User: The target is a GNAT family acetyltransferase from Bacillota, possibly just one domain of it. The binder is a nanobody, numbered sequentially along its chain.

Target: MIERVLPFQFIKKSPLYGSYQGMNYRVTEMKGQLEVCTFPGPFAFWHTPEEKKTYQYFDYTEEGYEQAIQYLNEAWEAKDWR

Starting nanobody: QVQLVESGGGLVQAGGSLRLSCAASGRTSSISLMGWFRQAQGKEREFVATIDTKDGDTYYTNSVKGRFTISRDDATNTVYLQMNSLKPEDTAIYYCAAYRLPLEDDDEQLVTVVYWGQGTQVTVSS

This is the structural model for those sequences.
Amino acid sequence: MIERVLPFQFIKKSPLYGSYQGMNYRVTEMKGQLEVCTFPGPFAFWHTPEEKKTYQYFDYTEEGYEQAIQYLNEAWEAKDWR
Amino acid sequence: QVQLVESGGGLVQAGGSLRLSCAASGRTSSISLMGWFRQAQGKEREFVATIDTKDGDTYYTNSVKGRFTISRDDATNTVYLQMNSLKPEDTAIYYCAAYRLPLEDDDEQLVTVVYWGQGTQVTVSS
């Protein structure tokens, strides 16, 4: 289960790059929204082809960040990333 | 790697003060944020405070605002948490955390890395 490790204020300062059981992800501020990208291994975000990346957007708020974390867990459960 | 060494915990009466220290050593140049979390018995680890290592911006959880102050000595990569007006509810193990971001040209670091200290016990008696 992916848990909120960074407080919301970190996302403004720096993207969060993470990995959970075969699912890689980036959470970052983008044009006033929270942008969440999921992608498979084994390569880092910048070395992963764009066609393997899936994007979702949430409001740039504490609630939107909670929704982003919930989405990551749902995305992990939705297919076999392992 | 990054090593974090915490100190300053102890037993204190309600209303008292403690100052926690966390010294970072090792590959510290890419650390972007440092901060403090705490874990009370039977509860999840919760965020307390952070400081940005470049511009010094701070952020606090609501329950400690006005009582706790986070600061950093840039020369020694040491972060402090000054805890004033302590309450029994502040009793917890306090953990130092440091965040290292991946570099775009470094194939050996693919994710944001969080380093944790071993923790220091703070006990506030009534």

What is the site like?

Reply: It spans a helix, strands and loops, mostly within target residues 3–24 and 42–47. All structures and binding outcomes here are computed, not measured. Each design alters the parent sequence, the best so far.

User: What do L101→F and L110→S in CDR3 do? The start has no reliable pose to show their contacts.

Reply: They are predicted to boost binding greatly, and both carry forward. F101 rests against target L6, F10 and S14, and S110 against A44. The ring may anchor the loop on a hydrophobic patch, though neither change is tested alone.

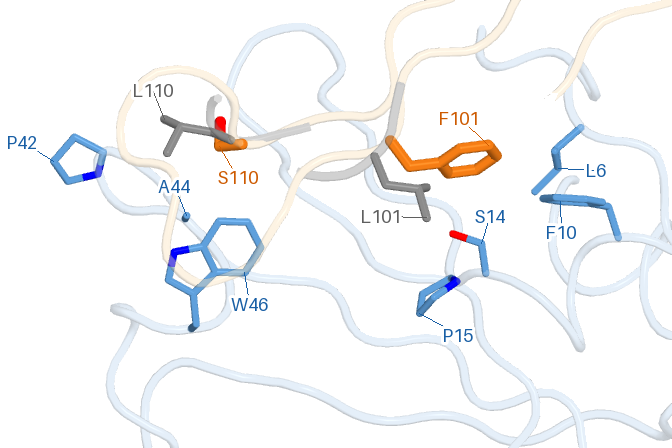
L101→F and L110→S near target L6, F10, S14 and A44, with old side chains gray, new ones orange and target residues blue. Each close-up shows one of several predicted models, with close polar atoms joined by dashes; the description keeps to bonds found in a majority of the models.

User: How about Y99→W, F101→L and Q109→V in CDR3? Y99 hydrogen-bonds to the target's V5 backbone and touches V5 and L6. F101 covers L6, F10 and S14, while Q109 grazes W46.

Reply: This design scores far below the parent sequence. W99 touches target L6 and P7 without the hydrogen bond, and L101 keeps only S14. Those losses probably outweigh V109 reaching P42 and F43.

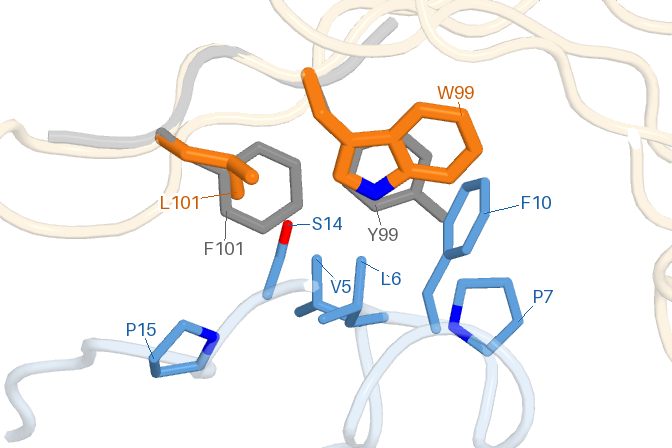
Y99→W and F101→L near target V5, L6, P7, F10 and S14.

User: And E108→Y with T112→L, also in CDR3? E108 has no lasting contact. T112 touches target L16 and bonds to Y17's backbone through both side chain and backbone.

Reply: The pair is expected to help and joins the parent sequence. Y108 lies against target P42 and F43. L112 keeps the backbone pairing and touches L6 as well as L16. Both plausibly bury more nonpolar surface.

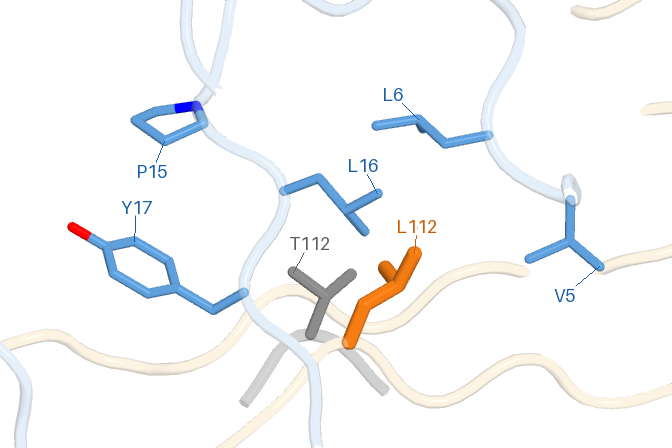
T112→L near target L6, L16 and Y17.

User: What about L33→I in CDR1 with Y99→R? L33 touches target F10, and Y99 holds V5, L6 and P7.

Reply: The design is far less likely to bind, by the model, and has no dependable pose. Arginine may suit that nonpolar stretch poorly, but isoleucine could contribute too.

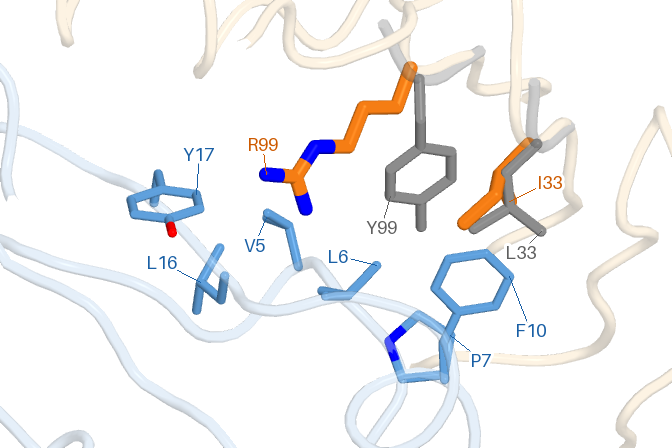
Y99→R and L33→I, overlaid on the earlier pose, near target V5, L6, P7 and F10.

User: Suppose D57→L in CDR2 comes with Y99→F. D57 forms a salt bridge with target K13, and Y99's hydroxyl bonds to V5's backbone.

Reply: That ranks much lower. L57 only brushes K13, while F99 still touches V5 and L6 but cannot make the hydrogen bond. Losing both polar links is a likely cause.

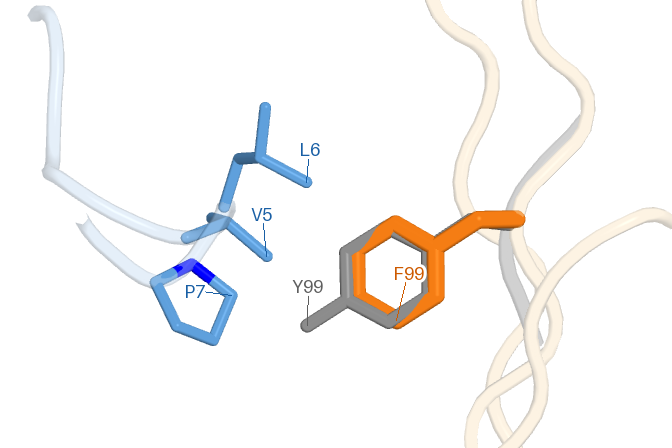
Y99→F near target V5, L6 and P7.

User: Next is F101→N with Q109→S. F101 sits on target L6, F10 and S14. Q109 now touches N24 and F39, bonds to G18's backbone and pairs backbones with P42.

Reply: Binding is predicted to diminish sharply, and no trustworthy pose emerges. Smaller polar side chains presumably leave both surfaces poorly covered.

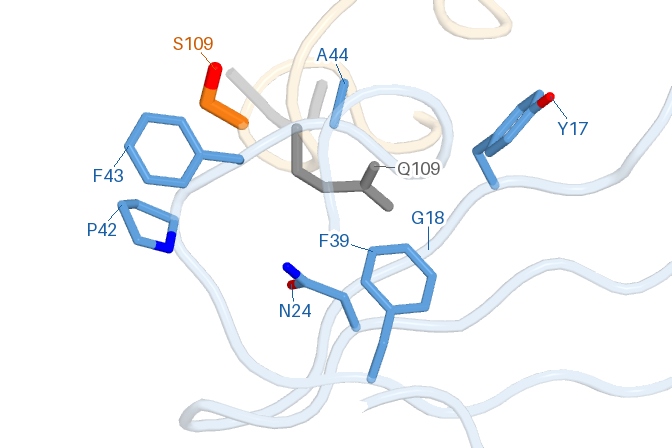
Q109→S, overlaid on the earlier pose, near target G18, N24, F39 and P42.

User: What of D57→R, Q109→M and L112→R? D57 pairs with target K13, Q109 meets G18, N24, F39 and P42, and L112 meets L6, L16 and Y17.

Reply: These are expected to hurt badly, and the model cannot place the binder confidently. R57 could repel K13 and R112 could put charge on a nonpolar surface, but their effects cannot be separated from methionine's.

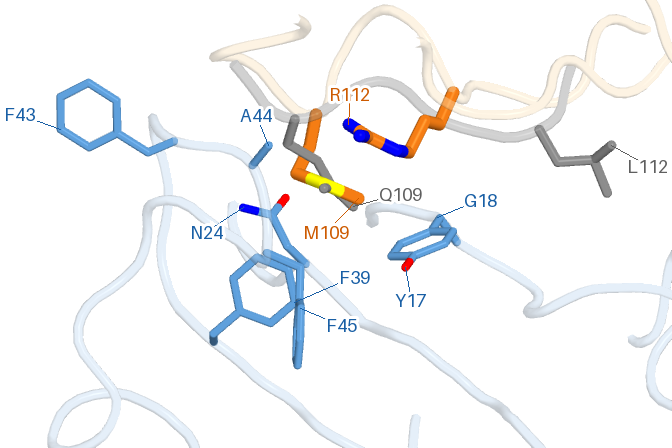
Q109→M and L112→R near target Y17, G18, N24 and F39.

User: How do Y59→F in CDR2 and Y108→W fare? Y59 touches target Q9, F10 and K13 and hydrogen-bonds to K13. Y108 covers P42 and F43.

Reply: They score far below the parent sequence. F59 retains only Q9, and W108 only P42. The missing hydroxyl and the bulkier ring may each spoil the fit.

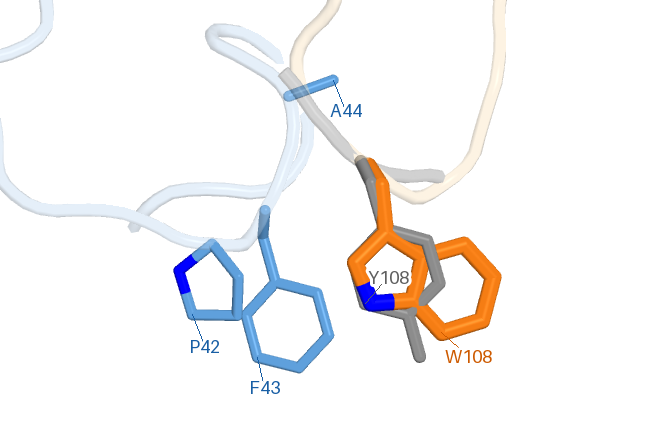
Y108→W near target P42, F43 and A44.

User: What if Y108→W comes with L33→Y instead? The old residues touch target P42 and F43, and F10, respectively.

Reply: The design ranks far lower, without a settled pose. Tyrosine may crowd F10, although W108 appears in both losing designs and could be responsible.

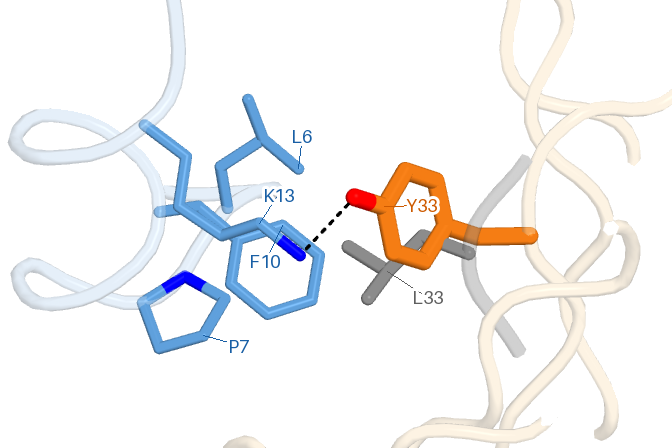
L33→Y near target L6, P7, F10 and K13.

User: Consider D55→Q in CDR2 and E104→W in CDR3. D55 salt-bridges target K13, and E104 touches and hydrogen-bonds to Y17.

Reply: By the model, this is less likely to bind. Neither new residue holds a contact, and binder D52 loses its own bridge to K13. The acids seem to supply interactions that neutral replacements miss.

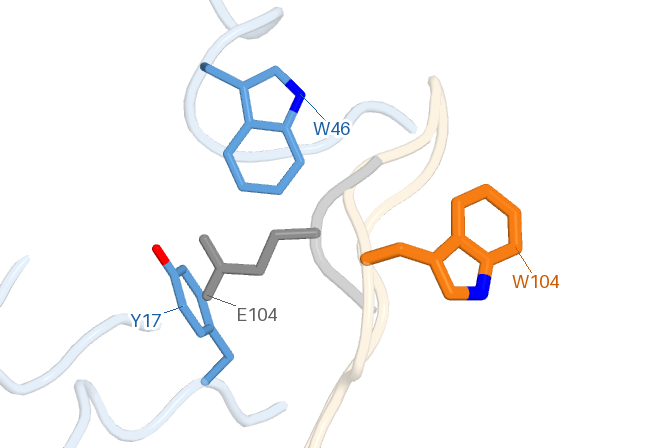
E104→W near target Y17 and W46.

User: And Y99→F, E104→V and D107→Y, all in CDR3? Y99 bonds to target V5, E104 bonds to Y17, and D107 pairs backbones with A44.

Reply: The combination is predicted to diminish binding substantially. Y107 keeps the pairing and adds target F43 and H47, but F99 loses its hydrogen bond and V104 leaves Y17, just skimming W46. The added packing apparently cannot compensate.

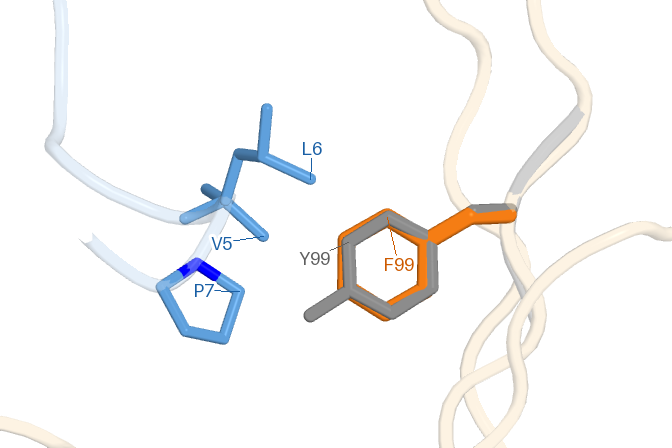
Y99→F near target V5, L6 and P7.

User: What happens with D106→G and Q109→V in CDR3? D106 skims target A44 and H47, while Q109 contacts G18, N24, F39 and P42.

Reply: This scores above the parent sequence and replaces it. G106's backbone hydrogen-bonds to target W46. V109 touches N24 and P42, keeping the backbone pairing. Glycine may ease the loop's turn while valine favors an extended backbone. Valine's earlier loss may therefore reflect the changes accompanying it.

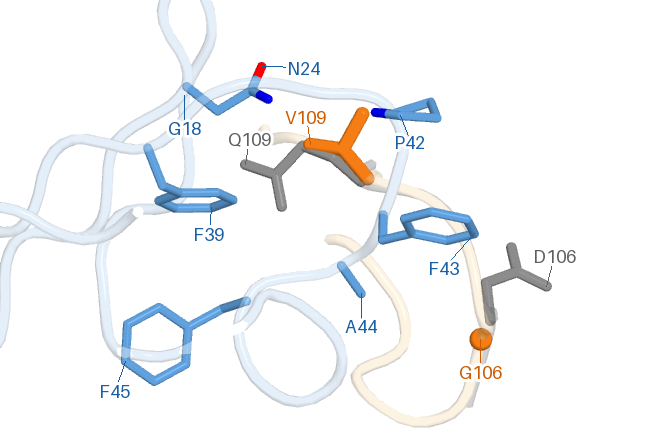
Q109→V and D106→G near target G18, N24, F39, P42 and A44.

User: How about D52→S in CDR2, with Y99→D and F101→Y? D52 bridges to target K13, Y99 holds V5 and L6, and F101 covers L6, F10 and S14.

Reply: They are expected to hurt severely, leaving the pose uncertain. Removing a salt bridge while adding polar groups over hydrophobic residues could explain it.

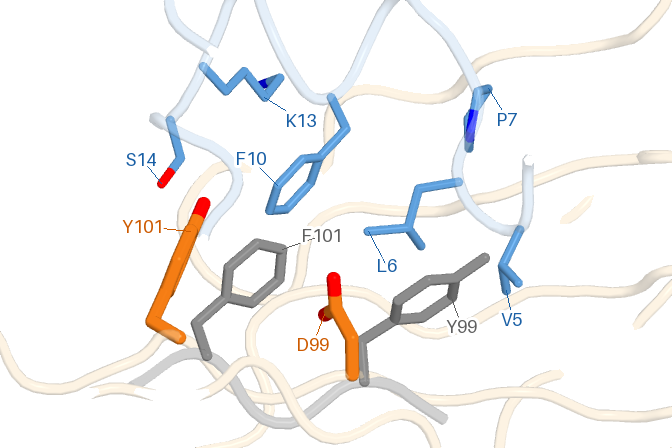
F101→Y and Y99→D near target V5, L6, F10 and S14.

User: Then Y99→N, V109→L and L112→A? Y99 meets target V5 and L6, V109 meets N24 and P42, and L112 meets L16 and Y17.

Reply: This ranks much lower, with no convincing placement. Shrinking positions 99 and 112 probably removes packing, and leucine's part is unclear.

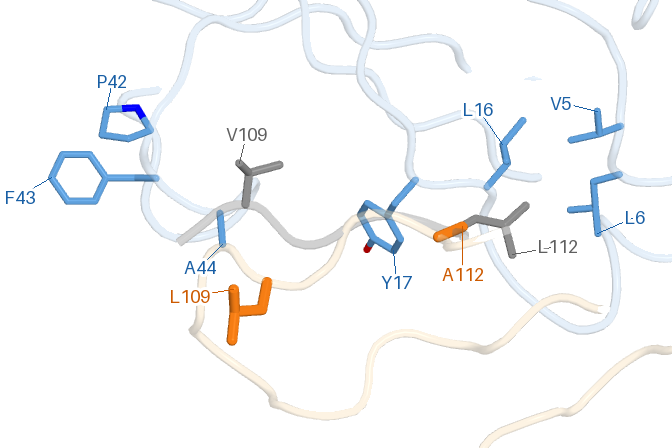
V109→L and L112→A, overlaid on the earlier pose, near target L16, Y17 and P42.

User: What about S32→N in CDR1, K54→R in CDR2 and D107→E? S32 and K54 make no persistent contacts. D107 pairs backbones with target A44 and hydrogen-bonds to H47.

Reply: They are predicted to boost binding, and all carry forward. E107 keeps the pairing and trades the H47 bond for contact with F43. N32 stays unengaged, and R54 brings a like charge near target K13, so the contacts do not readily explain the gain.

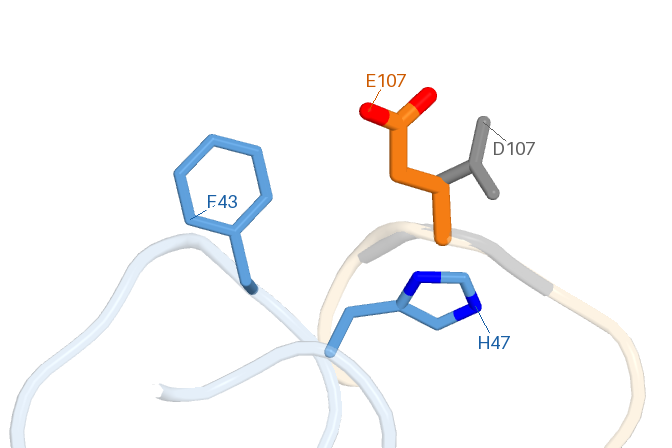
D107→E near target F43 and H47.

User: How does D52→A with Y99→F compare? D52 touches target F10 and bridges to K13, and Y99 bonds to V5's backbone.

Reply: It scores far below the parent sequence. A52 loses both contacts, and F99 touches V5 and L6 without the bond. Every design with F99 fares badly, suggesting the hydroxyl matters, though each has other changes.

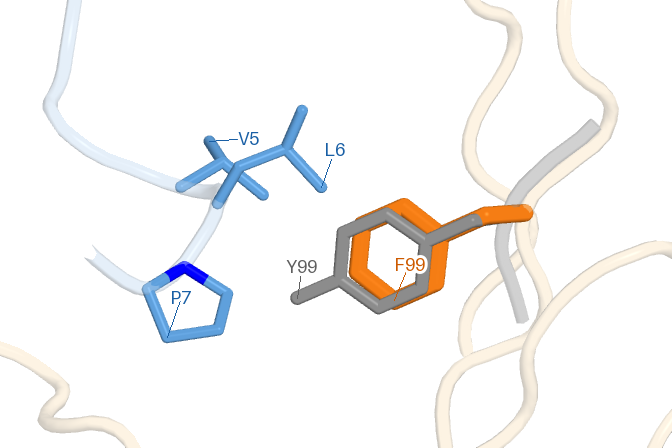
Y99→F near target V5, L6 and P7.

User: And the reversions F101→L and L112→T? F101 covers target L6, F10 and S14, while L112 touches L16 and pairs backbones with Y17.

Reply: The result is much less likely to bind, by the model. L101 reaches only F10. T112 regains its side-chain bond to Y17's backbone but loses L16. Reduced hydrophobic coverage is the probable cost.

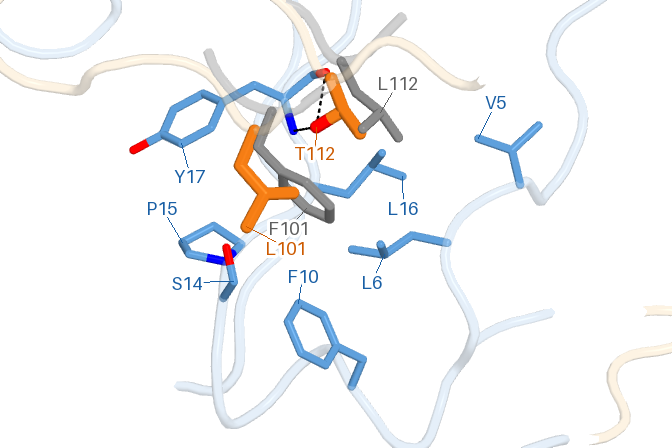
L112→T and F101→L near target L6, F10, S14, L16 and Y17.

User: Which design is best overall?

Reply: The one combining S32→N, K54→R, L101→F, D106→G, D107→E, E108→Y, Q109→V, L110→S and T112→L. It ranks far higher than the start, with a confidently predicted interface.

Final sequence: QVQLVESGGGLVQAGGSLRLSCAASGRTSSINLMGWFRQAQGKEREFVATIDTRDGDTYYTNSVKGRFTISRDDATNTVYLQMNSLKPEDTAIYYCAAYRFPLEDGEYVSVLVVYWGQGTQVTVSS

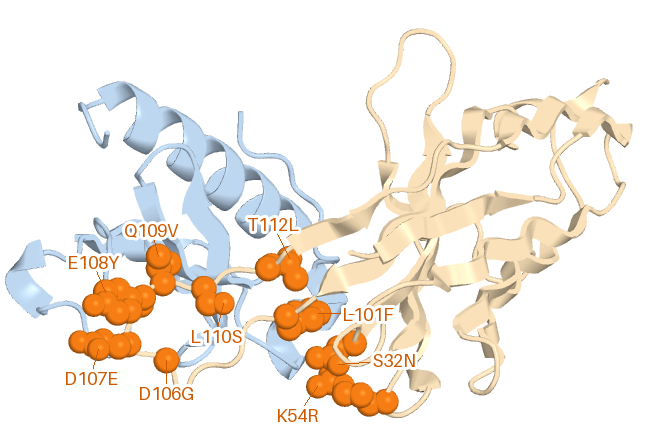
The final complex, with the target pale blue, the binder pale orange and side chains that differ from the start as orange spheres.

User: What does this target want from a binder?

Reply: The predictions favor hydrophobic coverage combined with well-placed polar groups, though the changes always come in combinations. Binder F101 and L33 cover target F10, and Y99 supplies a ring for V5 and L6 plus a hydroxyl for V5's backbone. Target K13 suits the acids D52, D55 and D57 and the hydroxyl of Y59, while target Y17 suits E104.

Further along CDR3, the predictions favor tyrosine at 108 against target P42 and F43, compact valine at 109, and leucine at 112 against L16. Binder positions 107, 109 and 112 also pair backbones with target A44, P42 and Y17.

They argue against replacing Y99 or F101, even with similar rings, removing the acids around K13, enlarging 108 to tryptophan, or making 112 small or charged.